# Swapping residues in a nanobody against an MPN domain-containing protein

The target was an MPN domain-containing protein from Alphaproteobacteria, possibly a single domain of it.

Target sequence: MRSPALRQVVPNADPREAHVAAMIDHLRRHLIAAQDRDERFHAIFLDRRNAYLGDAGFGTGCGPSLSLRMRELFARALELGTAGIVVAHNHPSGHCRPSQIDIAATRRLQAVGAALDIELLDHLVITREAVFSMRAGGLL

The binder was a nanobody (VHH) of 116 residues.

Starting design: QLQLVESGGGLVQAGGSMRLSCAASGSSGFFYSGWHRQAPGKQRELVAAIFVDDTSYDDSVKGRFTISRDNTKNTVYLQMNSLKVEDTAVYYCARLENFLGDEVYWGQGTQVTVSS

Modelled complex:
Amino acid sequence: MRSPALRQVVPNADPREAHVAAMIDHLRRHLIAAQDRDERFHAIFLDRRNAYLGDAGFGTGCGPSLSLRMRELFARALELGTAGIVVAHNHPSGHCRPSQIDIAATRRLQAVGAALDIELLDHLVITREAVFSMRAGGLL
Amino acid sequence: QLQLVESGGGLVQAGGSMRLSCAASGSSGFFYSGWHRQAPGKQRELVAAIFVDDTSYDDSVKGRFTISRDNTKNTVYLQMNSLKVEDTAVYYCARLENFLGDEVYWGQGTQVTVSS
């Protein structure tokens, strides 16, 4: 679990830790636009060696549009030859704790991914100051 | 196997400019790259990083240093402007081939000396 204080890059950091911080900052820039009222969804697509294939943002909104976002996400994943994904979304409230809807959506993403031989490596809830990892929180 | 070859260091007067290069061979993916430096008696520190198309910088170099890359040459650059004596250090490039960061590749380092 990462705290908001860890958002600062450690000046002499191990490249492995700097990489994680850079990934989180990359995701935050795509999710936390100047207009913080929208929930945004972003995915990073990885091959079997966990090498980067691409990333993309997907529509805004909540529950009713989940199947459309999943359709777009997995279409892109298949196009890229994806073996694993990291997904992230923001909470406009500023609280990074996942809702029950987020947990259910995560489980569904995992199940659909598994059927396509695509592993859901993590689902991150990102706010301006904090990050929650579903995997670190035992929800994956 | 990934190999990194650094070049471009040397002696420069304060206020001057210099560009470091880090050419990589044996890799074909997108990954994280960073420039680190180690001044005498100091710990190695991250100076600049590039992830996909996003760059980040240590506060001490913001506005003076620019990290960039040329994917066709598999090379990452560090353009250093308005150099200060405190920028004197051995500069190292680092790369990770995968997103989860389990294998780090380092260059040999190149000395940058800024004289007053």

All structures and effects on binding were computed with a model, not measured. Numbering runs sequentially along each chain and follows no antibody scheme.

The starting design sat along a target helix. At one end, binder H36, A94, L96, V104 and W106 surrounded target P15. Binder Y32 and F51 covered the middle, around target H19 and A22, and binder D54 formed a salt bridge with target R29 farther along. CDR3 also reached the target loop bearing R49 and N50. Each step tested one swap on the working design, the best found up to that point.

1. The first swap was F to P at position 30, in CDR1, where the phenylalanine had rested against target Y52. Predicted affinity was neither clearly gained nor lost, so F30 stayed. Proline made no lasting contact, while binder F31 picked up target H19. The old contact may have been worth little, or the new one may have offset its loss.

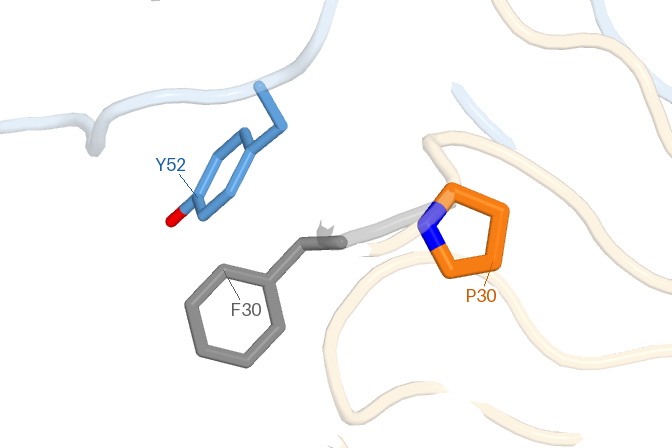
F to P at position 30 beside target Y52, with the old side chain gray, the new one orange and target residues blue. Only one of the repeated predictions is pictured each time, with dashes for its possible hydrogen bonds; the description keeps to bonds found in a majority of the models.

2. L to F at position 100 replaced a CDR3 leucine that lay against target N50. Computed binding improved, and F100 entered the working design. The ring kept target N50 and also reached L121, while binder F31 gained target A51. The larger side chain probably buried hydrophobic surface that leucine had left exposed.

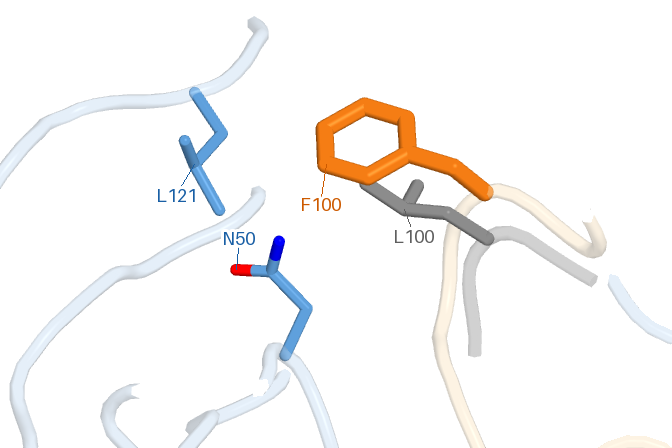
L to F at position 100, with target N50 and L121.

3. D to H at position 54 replaced a CDR2 aspartate that lay against target H26 and R29, hydrogen-bonding to the first and forming a salt bridge with the second. Following the swap, the modelled complex showed impaired binding, and D54 stayed. Histidine touched target D25, H26 and R29 and hydrogen-bonded to the arginine. A mostly neutral ring was probably a poor substitute for a complementary charge.

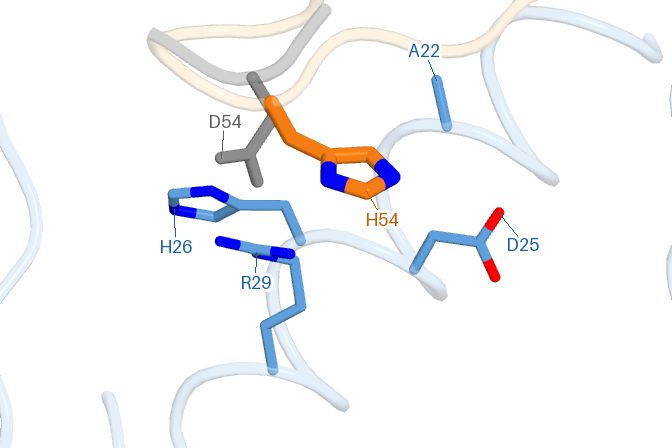
D to H at position 54, with target A22, D25, H26 and R29.

4. G to E at position 101 added a side chain where CDR3 had only grazed target R16 and H19. The predicted verdict was a loss, and glycine remained. Glutamate found no stable partner. Binder F99 gained target I44 and binder F100 gained target V86, but binder F31 lost target I44, L46 and A51, suggesting a costly rearrangement of the aromatic side chains.

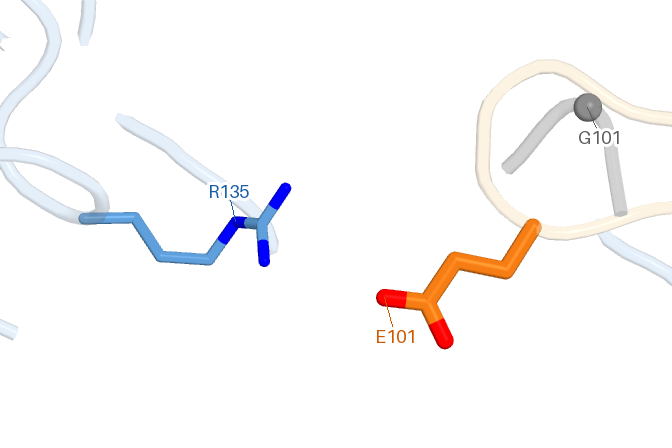
G to E at position 101, with the old binder laid onto the new pose and target R135 drawn.

5. G to H at position 101 put a ring on the same site, at the edge of target R16 and H19. The model suggested that this left the binder holding less tightly, so the swap was dropped. Histidine met target H19 and V20, but binder F31 lost target A51 and binder F100 lost target N50. Making room for a side chain seemed to disturb the neighbors.

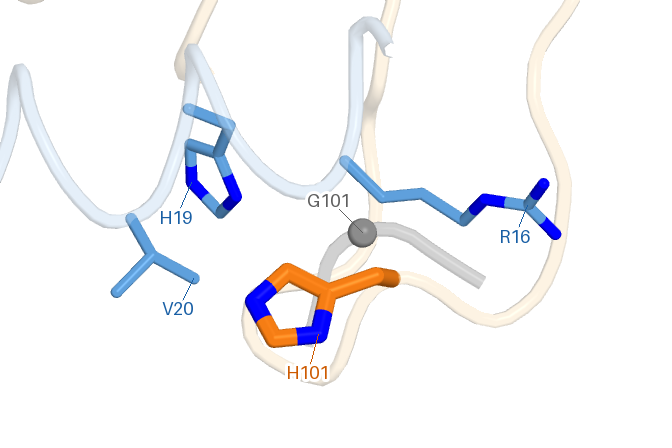
G to H at position 101, with target R16, H19 and V20.

6. Y to I at position 32 replaced the CDR1 tyrosine that covered target A18, H19 and A22. With this swap, the binder was expected to bind far less tightly, and Y32 stayed. No reliable pose emerged, so the new contacts could not be read. Possibly a short, branched side chain could not cover the helix as the flat ring had.

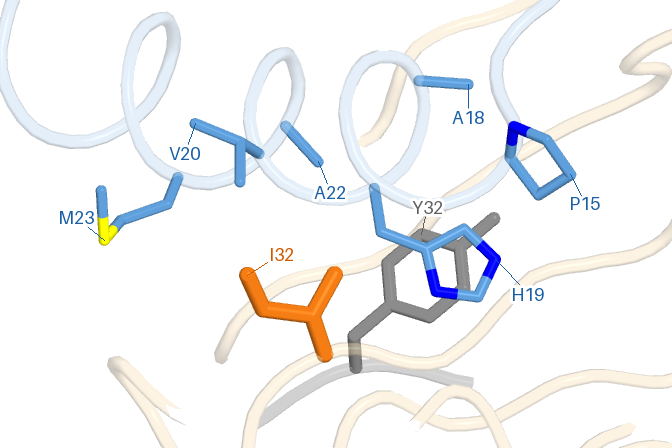
Y to I at position 32, with target P15, A18, H19, V20, A22 and M23.

7. L to I at position 96 reshaped a CDR3 residue that touched target P15, R16 and H19. As a result, predicted affinity was gained, and I96 was carried forward. Isoleucine kept target P15 and H19 but released R16. Binder Y32 gained target P15, and binder N98 traded its contact with target N50 for a hydrogen bond to the backbone of target R49. Branching nearer the backbone may have helped the surrounding residues settle.

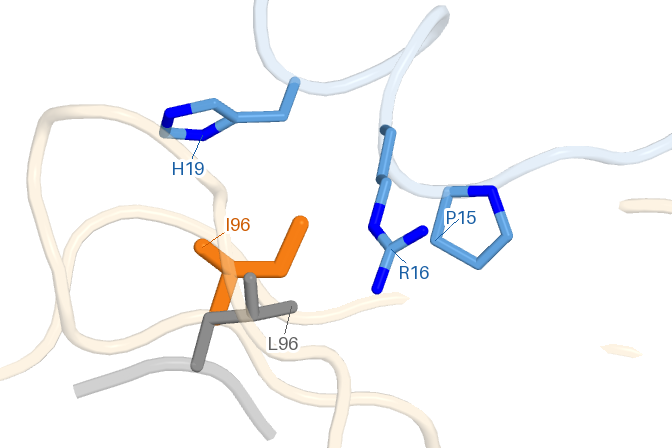
L to I at position 96, with target P15, R16 and H19.

8. V to F at position 52 enlarged a CDR2 residue nestled against target H26 and Y52. Computed binding weakened greatly relative to the working design, which kept its valine. Phenylalanine touched the same partners, while binder L46 gained target P11 and N12 and binder F99 gained target I44. These contacts did not explain the loss, though the extra bulk may have shifted the binder.

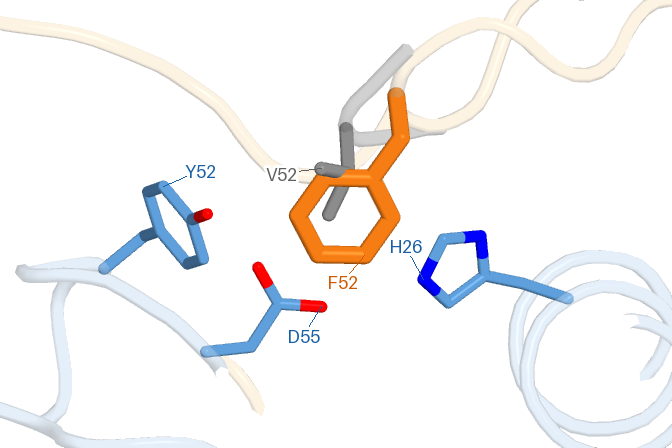
V to F at position 52, with target H26, Y52 and D55.

9. E to Y at position 97 replaced a CDR3 glutamate that formed a salt bridge with target R49. Afterward, the modelled complex showed essentially unchanged binding, and E97 stayed. Tyrosine only brushed target N50, A51 and Y52. The salt bridge apparently contributed little, as can happen when water competes for the charges.

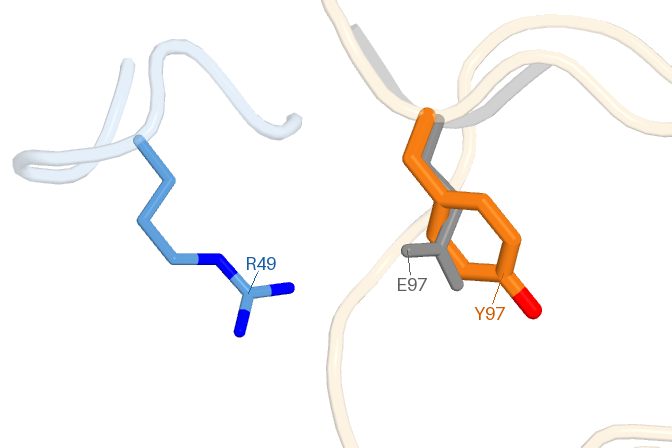
E to Y at position 97, with target R49.

10. N to D at position 98 replaced the asparagine that hydrogen-bonded to the backbone of target R49. The predicted verdict was a gain, and D98 joined the working design. Aspartate lay against target N50 instead, and binder L46, in the framework, gained target A13. A negative charge near target R49 may have helped, although D98 showed no salt bridge.

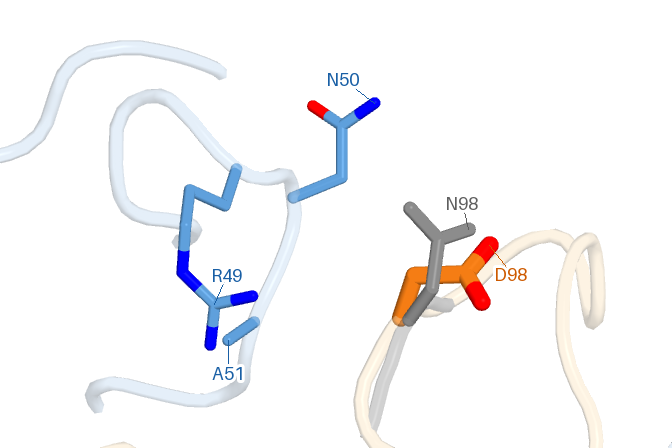
N to D at position 98, with target R49, N50 and A51.

11. D to G at position 53 removed a CDR2 side chain that by then formed a salt bridge with target R29. In the prediction, this left the binder holding about as tightly, so D53 remained. Glycine made no persistent contact, and binder L46 lost target A13. Neighboring binder D54 probably still satisfied the arginine.

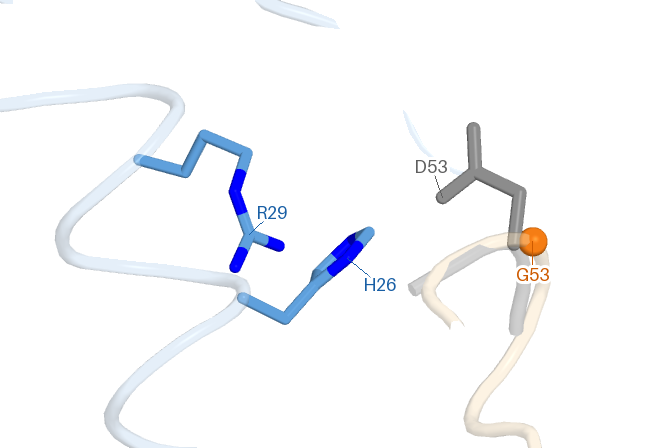
D to G at position 53, with target H26 and R29.

12. G to Q at position 101 replaced a glycine that now made a backbone hydrogen bond to target R16. With glutamine, the binder was expected to bind much less tightly, and G101 stayed. Glutamine kept that bond and leaned on target R16 and H19. However, binder F31 lost target H19, binder D98 lost target N50, and binder F99 lost its backbone hydrogen bond to target H19. Acidic, aromatic and amide side chains had all disrupted other contacts, suggesting that the loop needed glycine's small size or backbone freedom.

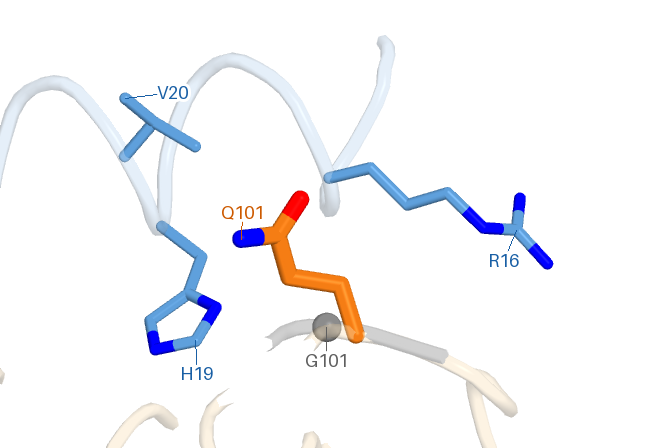
G to Q at position 101, with target R16, H19 and V20.

13. I to L at position 96 restored the original residue where isoleucine touched target P15 and H19. Predicted affinity was lost as a result, and I96 was kept. Leucine regained target R16, but binder Y32 exchanged target P15 for A22, binder F31 lost target H19, and binder L46 lost target A13. Isoleucine's advantage again appeared to lie in how its neighbors sat.

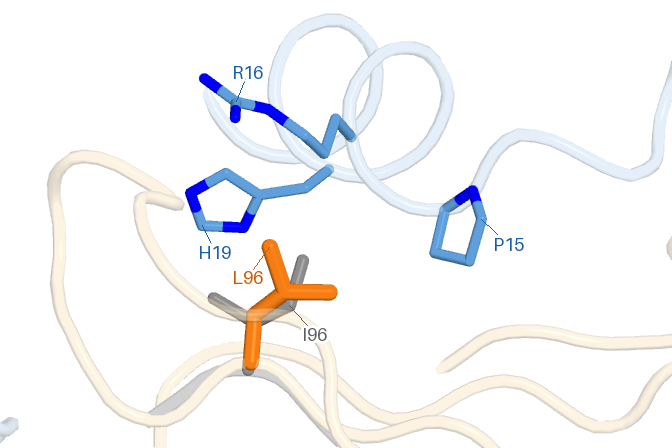
I to L at position 96, with target P15, R16 and H19.

14. F to H at position 99 changed a CDR3 residue seated among target M23, I44, L46 and V86, with backbone hydrogen bonds to target H19 and N50. Computed binding weakened sharply, and F99 remained. Histidine kept target H19 and V86 and reached L121, but lost the other partners. Binder F31 also lost target I44 and A51. The smaller, polar ring was probably ill suited to this hydrophobic pocket.

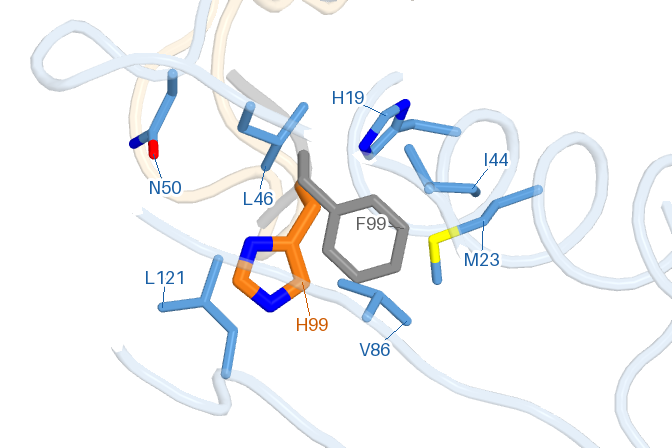
F to H at position 99, with target H19, M23, I44, L46, N50, V86 and L121.

15. I to H at position 96 put a polar ring where isoleucine met target P15 and H19. Following the swap, the modelled complex showed severely impaired binding, so I96 stayed. Histidine kept both partners, but binder F31, Y32 and L46 changed contacts as they had with leucine. The greater loss may have reflected the added cost of burying a polar group.

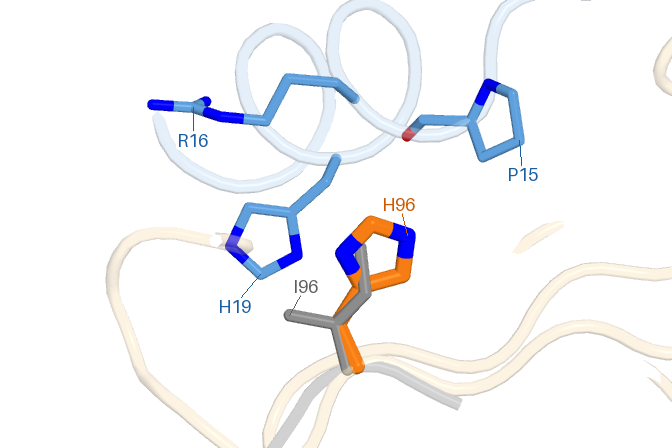
I to H at position 96, with target P15, R16 and H19.

16. F to L at position 30 replaced a phenylalanine that by now only skimmed target Y52. With leucine, the binder was expected to bind about as tightly, and F30 was retained. Leucine made the same faint contact. Together with the proline result, this suggested that the position was peripheral.

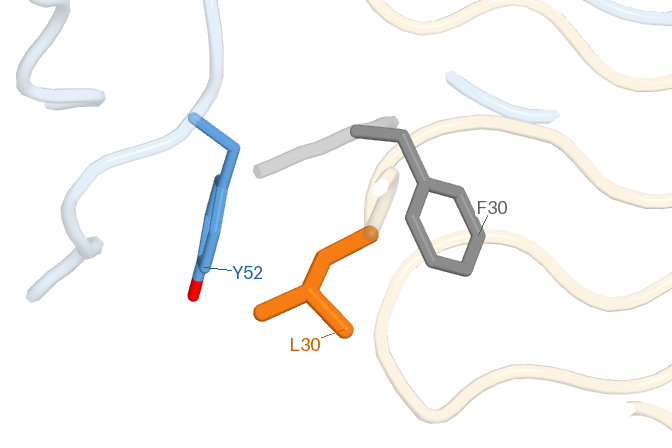
F to L at position 30, with target Y52.

The best design overall carried L to I at position 96, N to D at position 98 and L to F at position 100, all in CDR3. It was predicted to bind far better than the starting design, and its interface was modelled with confidence.

Final design: QLQLVESGGGLVQAGGSMRLSCAASGSSGFFYSGWHRQAPGKQRELVAAIFVDDTSYDDSVKGRFTISRDNTKNTVYLQMNSLKVEDTAVYYCARIEDFFGDEVYWGQGTQVTVSS

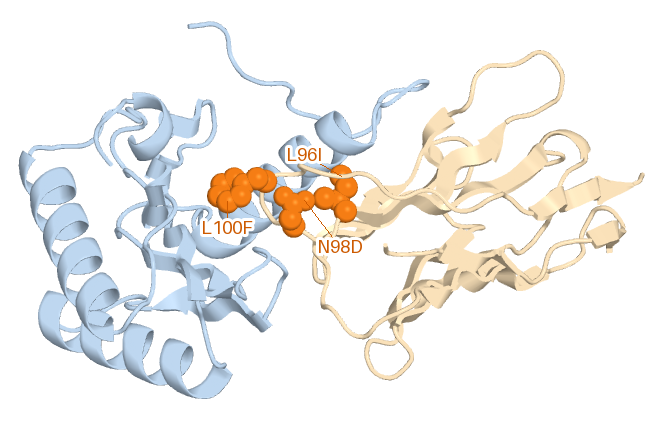
The whole final complex, with the target pale blue, the binder pale orange and side chains that differ from the start as orange spheres.

Against this target, the predictions favored closely fitted hydrophobic side chains: phenylalanine at binder position 99 among target M23, I44, L46 and V86, another at position 100 reaching target L121, and isoleucine at position 96 with tyrosine at position 32 over target P15 and H19. They also favored aspartate at binder position 54, facing target H26 and R29, and at position 98, beside target N50. Binder F31 and F51 made broad contacts but were never swapped, while positions 30, 53 and 97 tolerated the changes tried.

The swaps to avoid, by these predictions, were histidine at binder positions 54, 96 or 99, isoleucine in place of Y32, a bulky ring in place of V52, and any of the side chains tried in place of G101. Added contacts alone were a poor guide, and a side chain's effect on its neighbors often seemed to matter as much as what it touched.